# A nanobody against a Pseudomonas ABM domain-containing protein

A phenylalanine on one of the target's strands gives this site its character, offering both an aromatic ring to lean on and a backbone to pair with. The target is an ABM domain-containing protein from Pseudomonas, and the binder is a 119-residue nanobody.

Target sequence: MAKLVRSIIELETQMDESLHLEILLLLNNIKKNSPRCAGGTFKKNPSSGEWLIELVWYDAASMLAHFSSKSLQVLLKLLASRCSRLSFGEVSNTATLSCAASA

Starting nanobody: EVQLLESGGGLVQPGGSLRLSCAASGRIGSIYYMAWFRQAPGKERELVSEIFGNGSQGYADSVKGRFTISRDNSKNTLYLQMNSLKPEDTAVYYCNAIVYGGGRFTLYWGQGTLVTVSS

Backbone model:
């Protein structure tokens, strides 16, 4: 059984409506241009107040290609300018798909 | 963790030059992205120049042709050469970086260095 892989962006920012829309538009562009992306979520963690972007990929090669993509660079340029805290990477465990239905 | 330290700011006359440095120290695996931002009084922080790990570079239109970004990978140091300085370049200049380490890419900010362009 092929295992889905996840990429996660964690960010802390003073979120306003304009920034929220900008992020959503860039995420939609990523999903639209990445047919090997199975879905994703963008939500606030109510406990920590941080925002979490999860993208789910059909295979690791598609996720790694995304890390070098221009569409991610555009998103990261926005986030690097607006966030007090930002980290991202792959989730290294072999978890089942947990968030594709909510995207 | 990782610390970014800016230096090279100061007072300079219009038409003058300054070179800013941003030294990264700590547990650094590789650097994915580094950039210079600036914030003038009463204005929002804006991107000045950026460089990705693959060498791709960008500049704000207001500084193209006058500012040059470069990086010394052996010293984990980012530079900004600022020529033909104008009063509107007066700002606190900040470095930031996205650095890979401990299995994650993480953003770090410096504390800033003041550049004043005035006669």
């Amino acid at each position: 059984m092929a295992k889905l892989v996840r990429s996660i962006i964690e960010l802390e920012t003073q979120m306003d409506e304009s920034l929220h829309l900008e992020i959503l538009l860039l995420l939609n562009n990523i999903k639209k241009n990445s047919p090997r992306c199975a879905g994703g979520t963008f939500k606030k963690n109510p406990s920590s107040g941080e925002w979490l972007i999860e993208l789910v990929w059909y295979d690791a090669a598609s996720m790694l290609a995304h890390f070098s993509s221009k569409s991610l660079q555009v998103l990261l340029k926005l986030l690097a300018s607006r966030c007090s805290r930002l980290s991202f990477g792959e989730v290294s465990n072999t978890a089942t798909l947990s968030c594709a239905a909510s995207a | 963790e990782v610390q970014l330290l800016e230096s090279g700011g100061g007072l300079v006359q219009p038409g003058g030059s300054l070179r800013l440095s941003c030294a990264a120290s700590g547990r650094i695996g590789s650097i994915y992205y580094m950039a210079w931002f600036r914030q003038a009084p009463g204005k929002e922080r804006e991107l000045v120049s950026e460089i990705f790990g693959n060498g791709s570079q960008g500049y704000a239109d207001s500084v193209k042709g006058r500012f040059t970004i470069s990086r010394d990978n052996s010293k984990n140091t980012l530079y900004l050469q600022m020529n033909s300085l104008k009063p509107e370049d007066t700002a606190v200049y900040y470095c930031n970086a996205i650095v890979y380490g401990g299995g994650r890419f993480t953003l770090y900010w410096g504390q800033g260095t003041l550049v004043t362009v005035s006669s």

All structures and changes in binding here come from computation, not experiment. Residues are numbered sequentially along each chain, not by an antibody scheme.

That phenylalanine is target F88. At the start, the binder's CDR3 runs along the target strand from L86 to F88, while CDR2 faces helical residues Q73 and K77. Each trial mutates the best design so far, called the parent.

## CDR2 and the target helix

Trial 1 is N54D + S56N, and it probably brings a large gain in affinity. In CDR2, N54 only grazes target Q73 and S56 makes no lasting contact. Both replacements hydrogen bond to Q73, whose amide can donate and accept, and binder F52 also settles against target K77. The credit cannot be split between the mutations, and both carry forward.

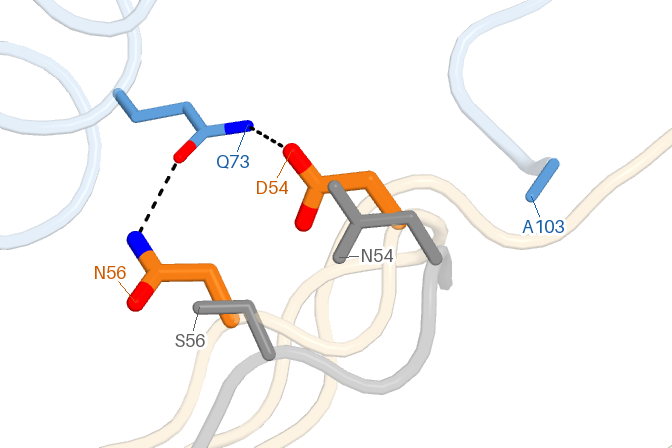
N54D + S56N near target Q73, with old side chains in gray, new ones in orange and target residues in blue. Here and below, any dashes link polar atoms that lie close in one sampled model; the text goes by what most predictions agree on, which may be fewer bonds.

When F52N + N96M is applied in trial 2, binding should weaken sharply. The F52 ring rests on target Q73 and K77, whereas asparagine hardly reaches Q73. In CDR3, methionine cannot replace the hydrogen bond from N96 to the target's A80 backbone. The binder shifts position, and either mutation could be responsible.

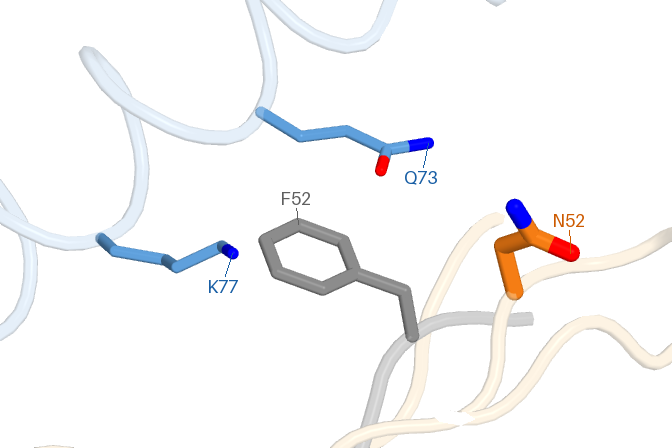
F52N, shown with target Q73 and K77.

## CDR3 and the target strand

As a variant of the parent, F105Y (trial 3) is predicted to be a stronger binder. Both residues pair backbone to backbone with target F88 and lie against it, so the contacts do not explain what the hydroxyl adds. Y105 is kept.

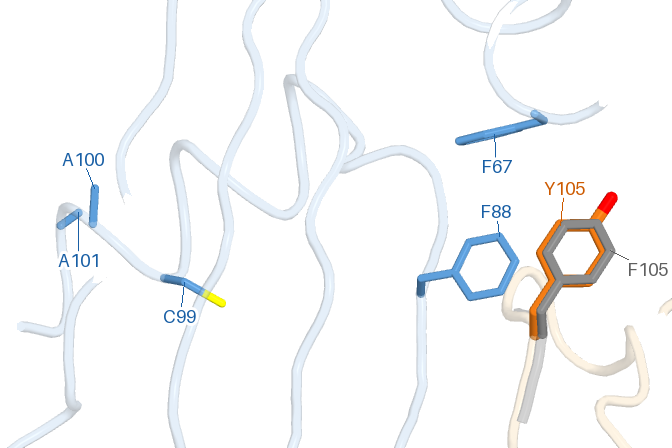
F105Y, shown with target F67 and F88.

Put simply, R104I (trial 4) is expected to make the binder stick less tightly. Arginine forms a salt bridge with target E10 and hydrogen bonds to S87 and the F88 backbone. Isoleucine only leans against S87 and F88, and this nonpolar contact apparently cannot make up for the lost bonds.

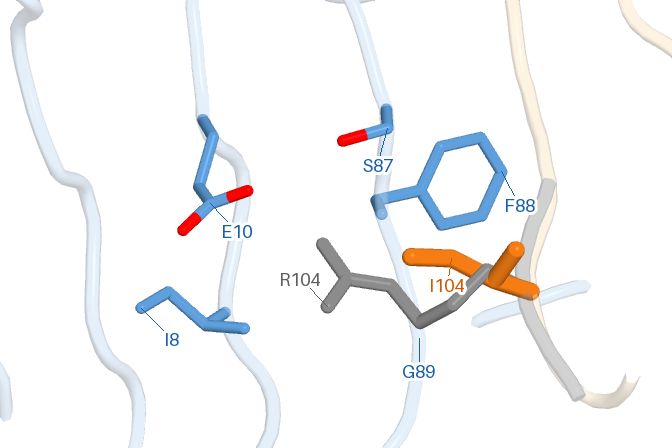
R104I, shown with target E10, S87 and F88.

## Across the helix and strand

Trial 5, E50W, improves predicted affinity. In CDR2, glutamate touches target K77 and forms a salt bridge with it. Tryptophan keeps the contact without the charge, and framework L47 joins it against K77, although R104 loses its bond to the target's F88 backbone. Covering the lysine's long hydrocarbon stem may be worth more than pairing with its tip. W50 enters the parent.

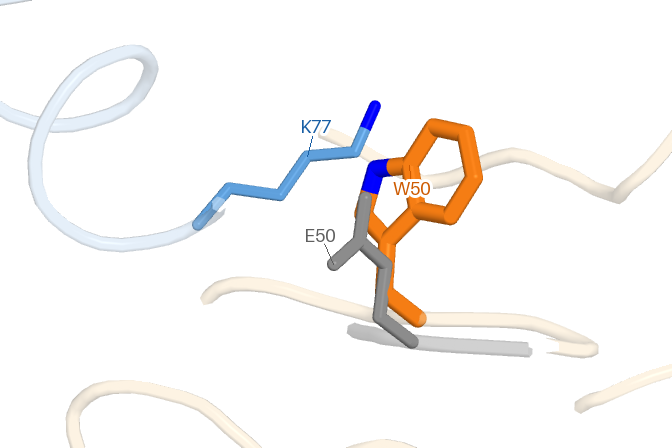
E50W, shown with target K77.

The likely result of F52P + L107I (trial 6) is a large loss in affinity. In the parent, F52 covers target Q73, while L107 in CDR3 sits against A80 and L86 and pairs with the L86 backbone. The variant cannot be placed reliably on the target, so its contacts are unknown. Proline removes a ring's broad face and isoleucine branches closer to the backbone, and either could matter.

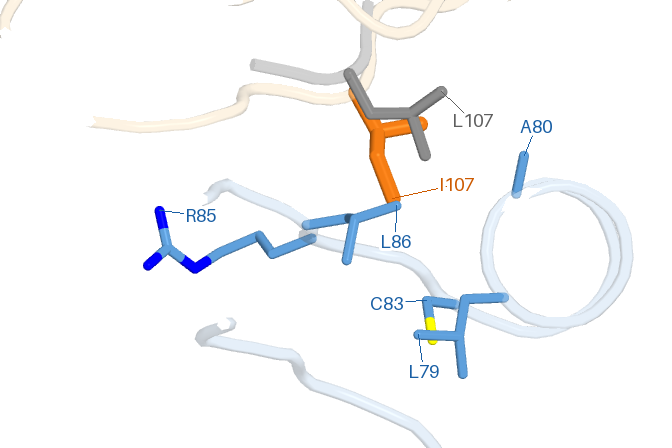
L107I laid onto the parent's pose, with target L79, A80 and L86.

With Y33L + N96D in trial 7, the hold on the target should weaken. Y33 in CDR1 rests on target A80, and N96 hydrogen bonds to that residue's backbone. Both replacements only brush it. Aspartate lacks the amide donor that a backbone carbonyl needs, though its effect is not separated from the leucine's.

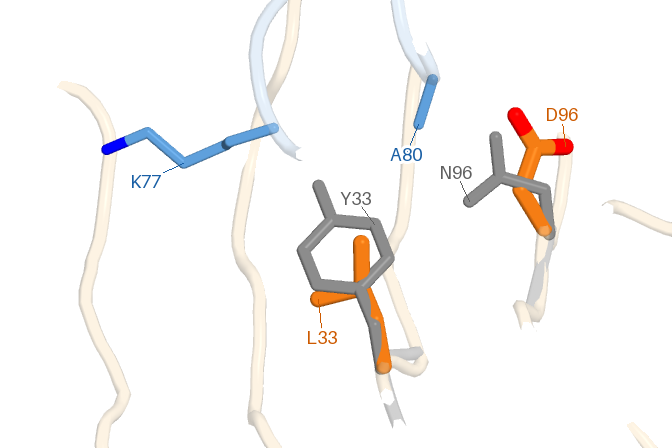
Y33L + N96D, shown with target K77 and A80.

Next to the parent, D54T + Y105L (trial 8) is modelled as a much weaker binder. By now D54 makes a salt bridge with target K70 as well as its bond to Q73, and Y105 lies along F88. The pair removes a charge from one patch and a ring from another. No dependable binding position emerges, so the blame cannot be assigned.

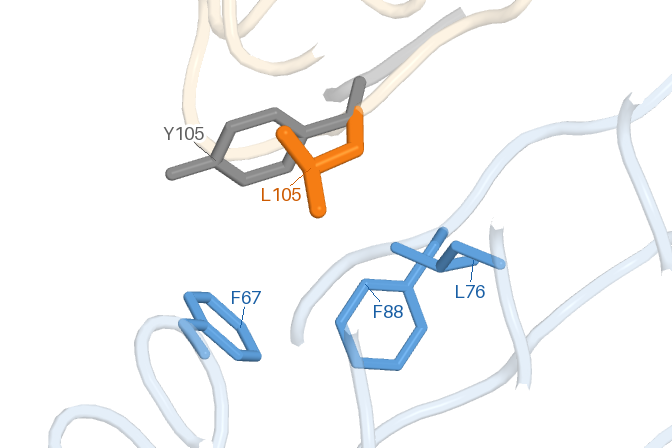
Y105L, shown with target F67, L76 and F88.

In short, L107W (trial 9) should leave the binder far less tightly attached. Tryptophan retains leucine's contacts with target A80 and L86, including the backbone pairing, and also reaches L79. However, binder Y33 and N96 both lose their hold on A80, suggesting that the bulkier ring displaces its neighbours.

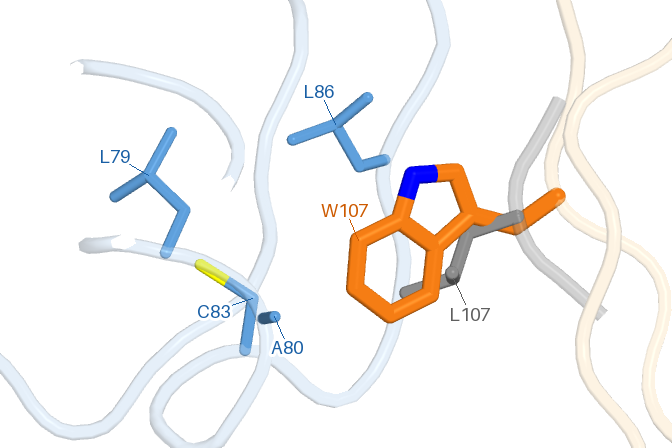
L107W, shown with target L79, A80, C83 and L86.

## CDR1 and CDR2 around Q73, K77 and A80

Trial 10, W50E + F52W, weakens predicted affinity. Glutamate restores the salt bridge to target K77, and W52 covers Q73 as phenylalanine does. Binder D54 and N56 lose their bonds to Q73, and Y33 leaves A80. The result agrees with the earlier preference for W50, but this pair alone cannot separate the two mutations.

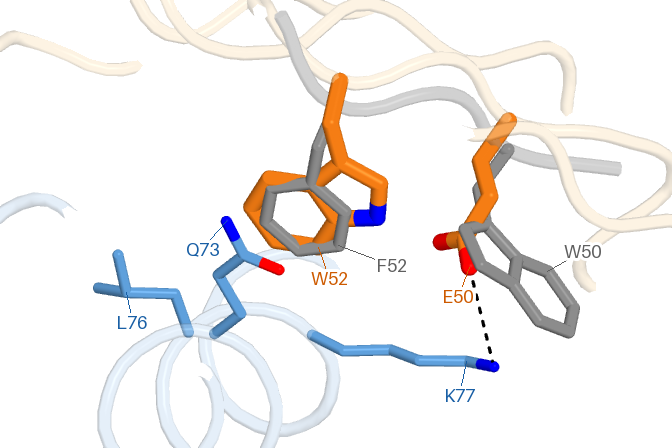
W50E + F52W, shown with target Q73, L76 and K77.

F52L (trial 11) probably costs a great deal of affinity. Leucine scarcely meets target Q73, where the ring lay, and binder N56 loses its bond to that glutamine. Hydrophobicity alone seems insufficient here, and a flat aromatic face may be what the amide needs.

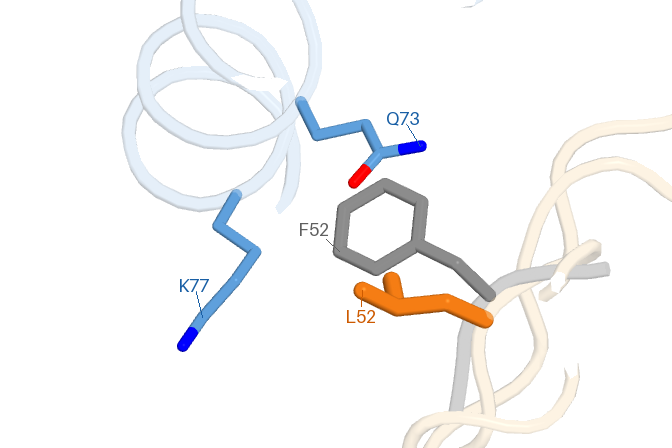
F52L, shown with target Q73 and K77.

When Y33K is applied in trial 12, binding is expected to weaken. Tyrosine sits against target A80, while lysine only skims K77 and A80. A flexible, charged chain is probably a poor cover for alanine's small nonpolar surface.

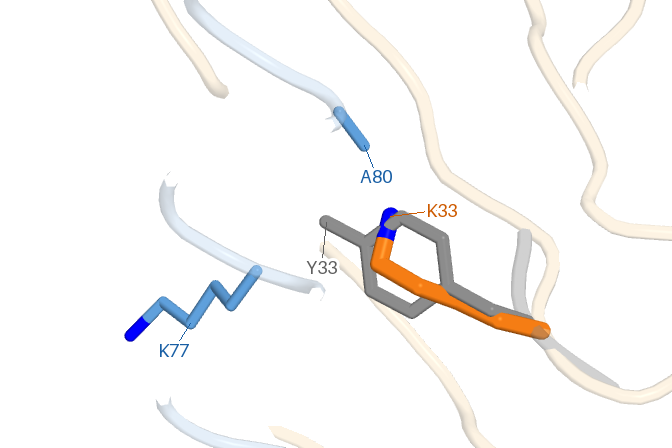
Y33K, shown with target K77 and A80.

Compared with the parent, Y32V + Y33F (trial 13) is a weaker binder in the prediction. In CDR1, Y32 hydrogen bonds to the target's F67 backbone and nestles among F67, L76 and F88. Valine keeps none of this. F33 still covers A80 and adds K77, so position 32 is the likelier cause, though neither mutation is tested alone.

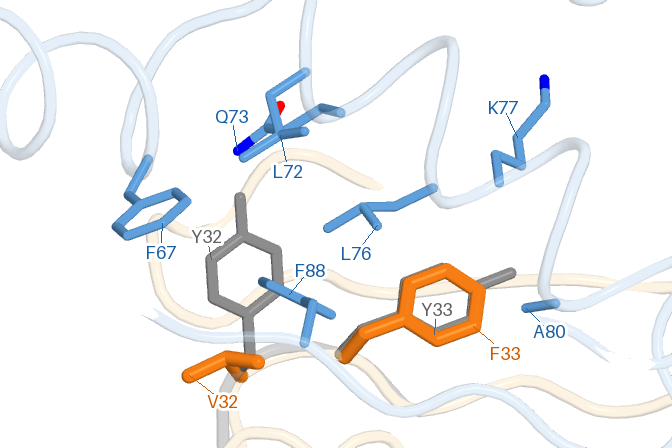
Y32V + Y33F, shown with target F67, L76, K77, A80 and F88.

Put simply, F52W alone (trial 14) should make the binder stick about as tightly as before. The larger ring keeps target Q73 and adds K77, while binder D54 and N56 lose their bonds to Q73, perhaps an even trade. This points to W50E as the main cost in trial 10. The parent keeps F52.

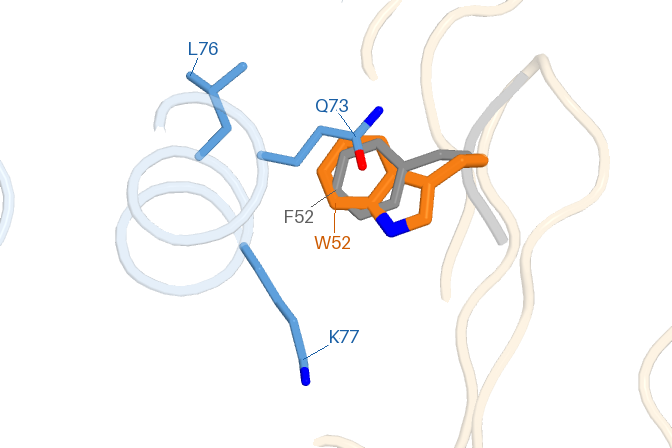
F52W, shown with target Q73, L76 and K77.

Trial 15, F52S + N56Q, greatly weakens predicted affinity. F52 and N56 both engage target Q73, and neither replacement holds a lasting contact. Binder D54 also lets go of Q73, and Y33 and N96 release A80. This fits a need for an aromatic at 52, but leaves glutamine's own effect unknown.

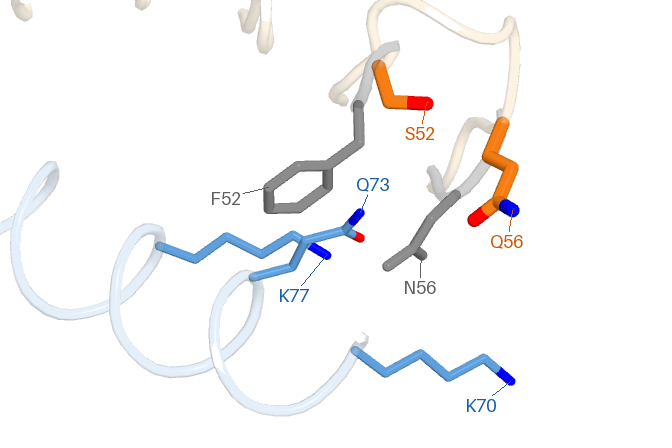
F52S + N56Q, shown with target K70, Q73 and K77.

For Y33E (trial 16), the likely outcome is a large loss in affinity. Glutamate gives up tyrosine's contact with target A80 and finds no partner, even with K77 nearby. Binder N96 also loses its bond to A80. Since both charges fare poorly at 33, the missing ring is a plausible common cause.

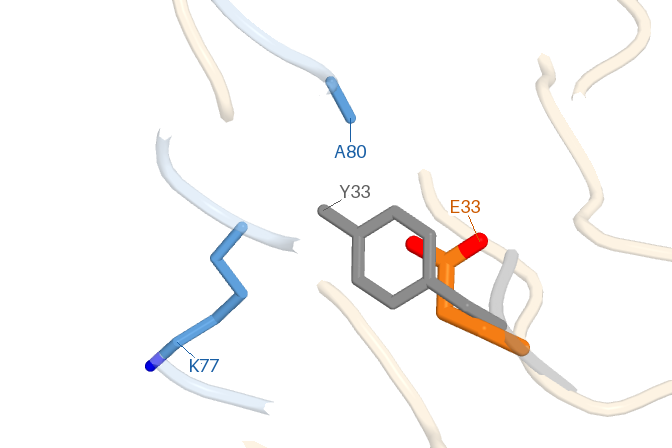
Y33E, shown with target K77 and A80.

## The assembled interface

The best design carries E50W + N54D + S56N + F105Y. It is predicted to bind far better than the start, and its interface is modelled with confidence.

Final nanobody: EVQLLESGGGLVQPGGSLRLSCAASGRIGSIYYMAWFRQAPGKERELVSWIFGDGNQGYADSVKGRFTISRDNSKNTLYLQMNSLKPEDTAVYYCNAIVYGGGRYTLYWGQGTLVTVSS

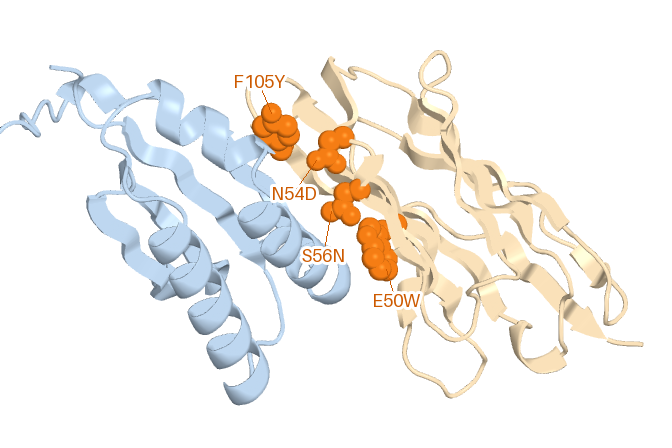
The final complex, with the target in pale blue, the binder in pale orange and side chains that differ from the start as orange spheres.

## What the target wants

Along the target helix, the predictions favor aromatic cover with polar partners beside it. Binder W50 lies over K77 and does better than a salt-bridging glutamate. Position 52 takes phenylalanine or tryptophan against Q73, while D54 and N56 hydrogen bond to that glutamine and D54 also pairs with K70. Target A80 is best served by binder Y33 and the amide of N96, although N96 is only ever changed alongside another residue.

Along the strand, they favor backbone pairing through binder Y105 and L107, with R104 reaching target E10. Binder Y32 appears to tie the two regions together through F67, L76 and F88.

The predictions argue against non-aromatic residues at 52, either charge at 33, trading the arginine at 104 for a nonpolar side chain, and a residue as bulky as tryptophan at 107.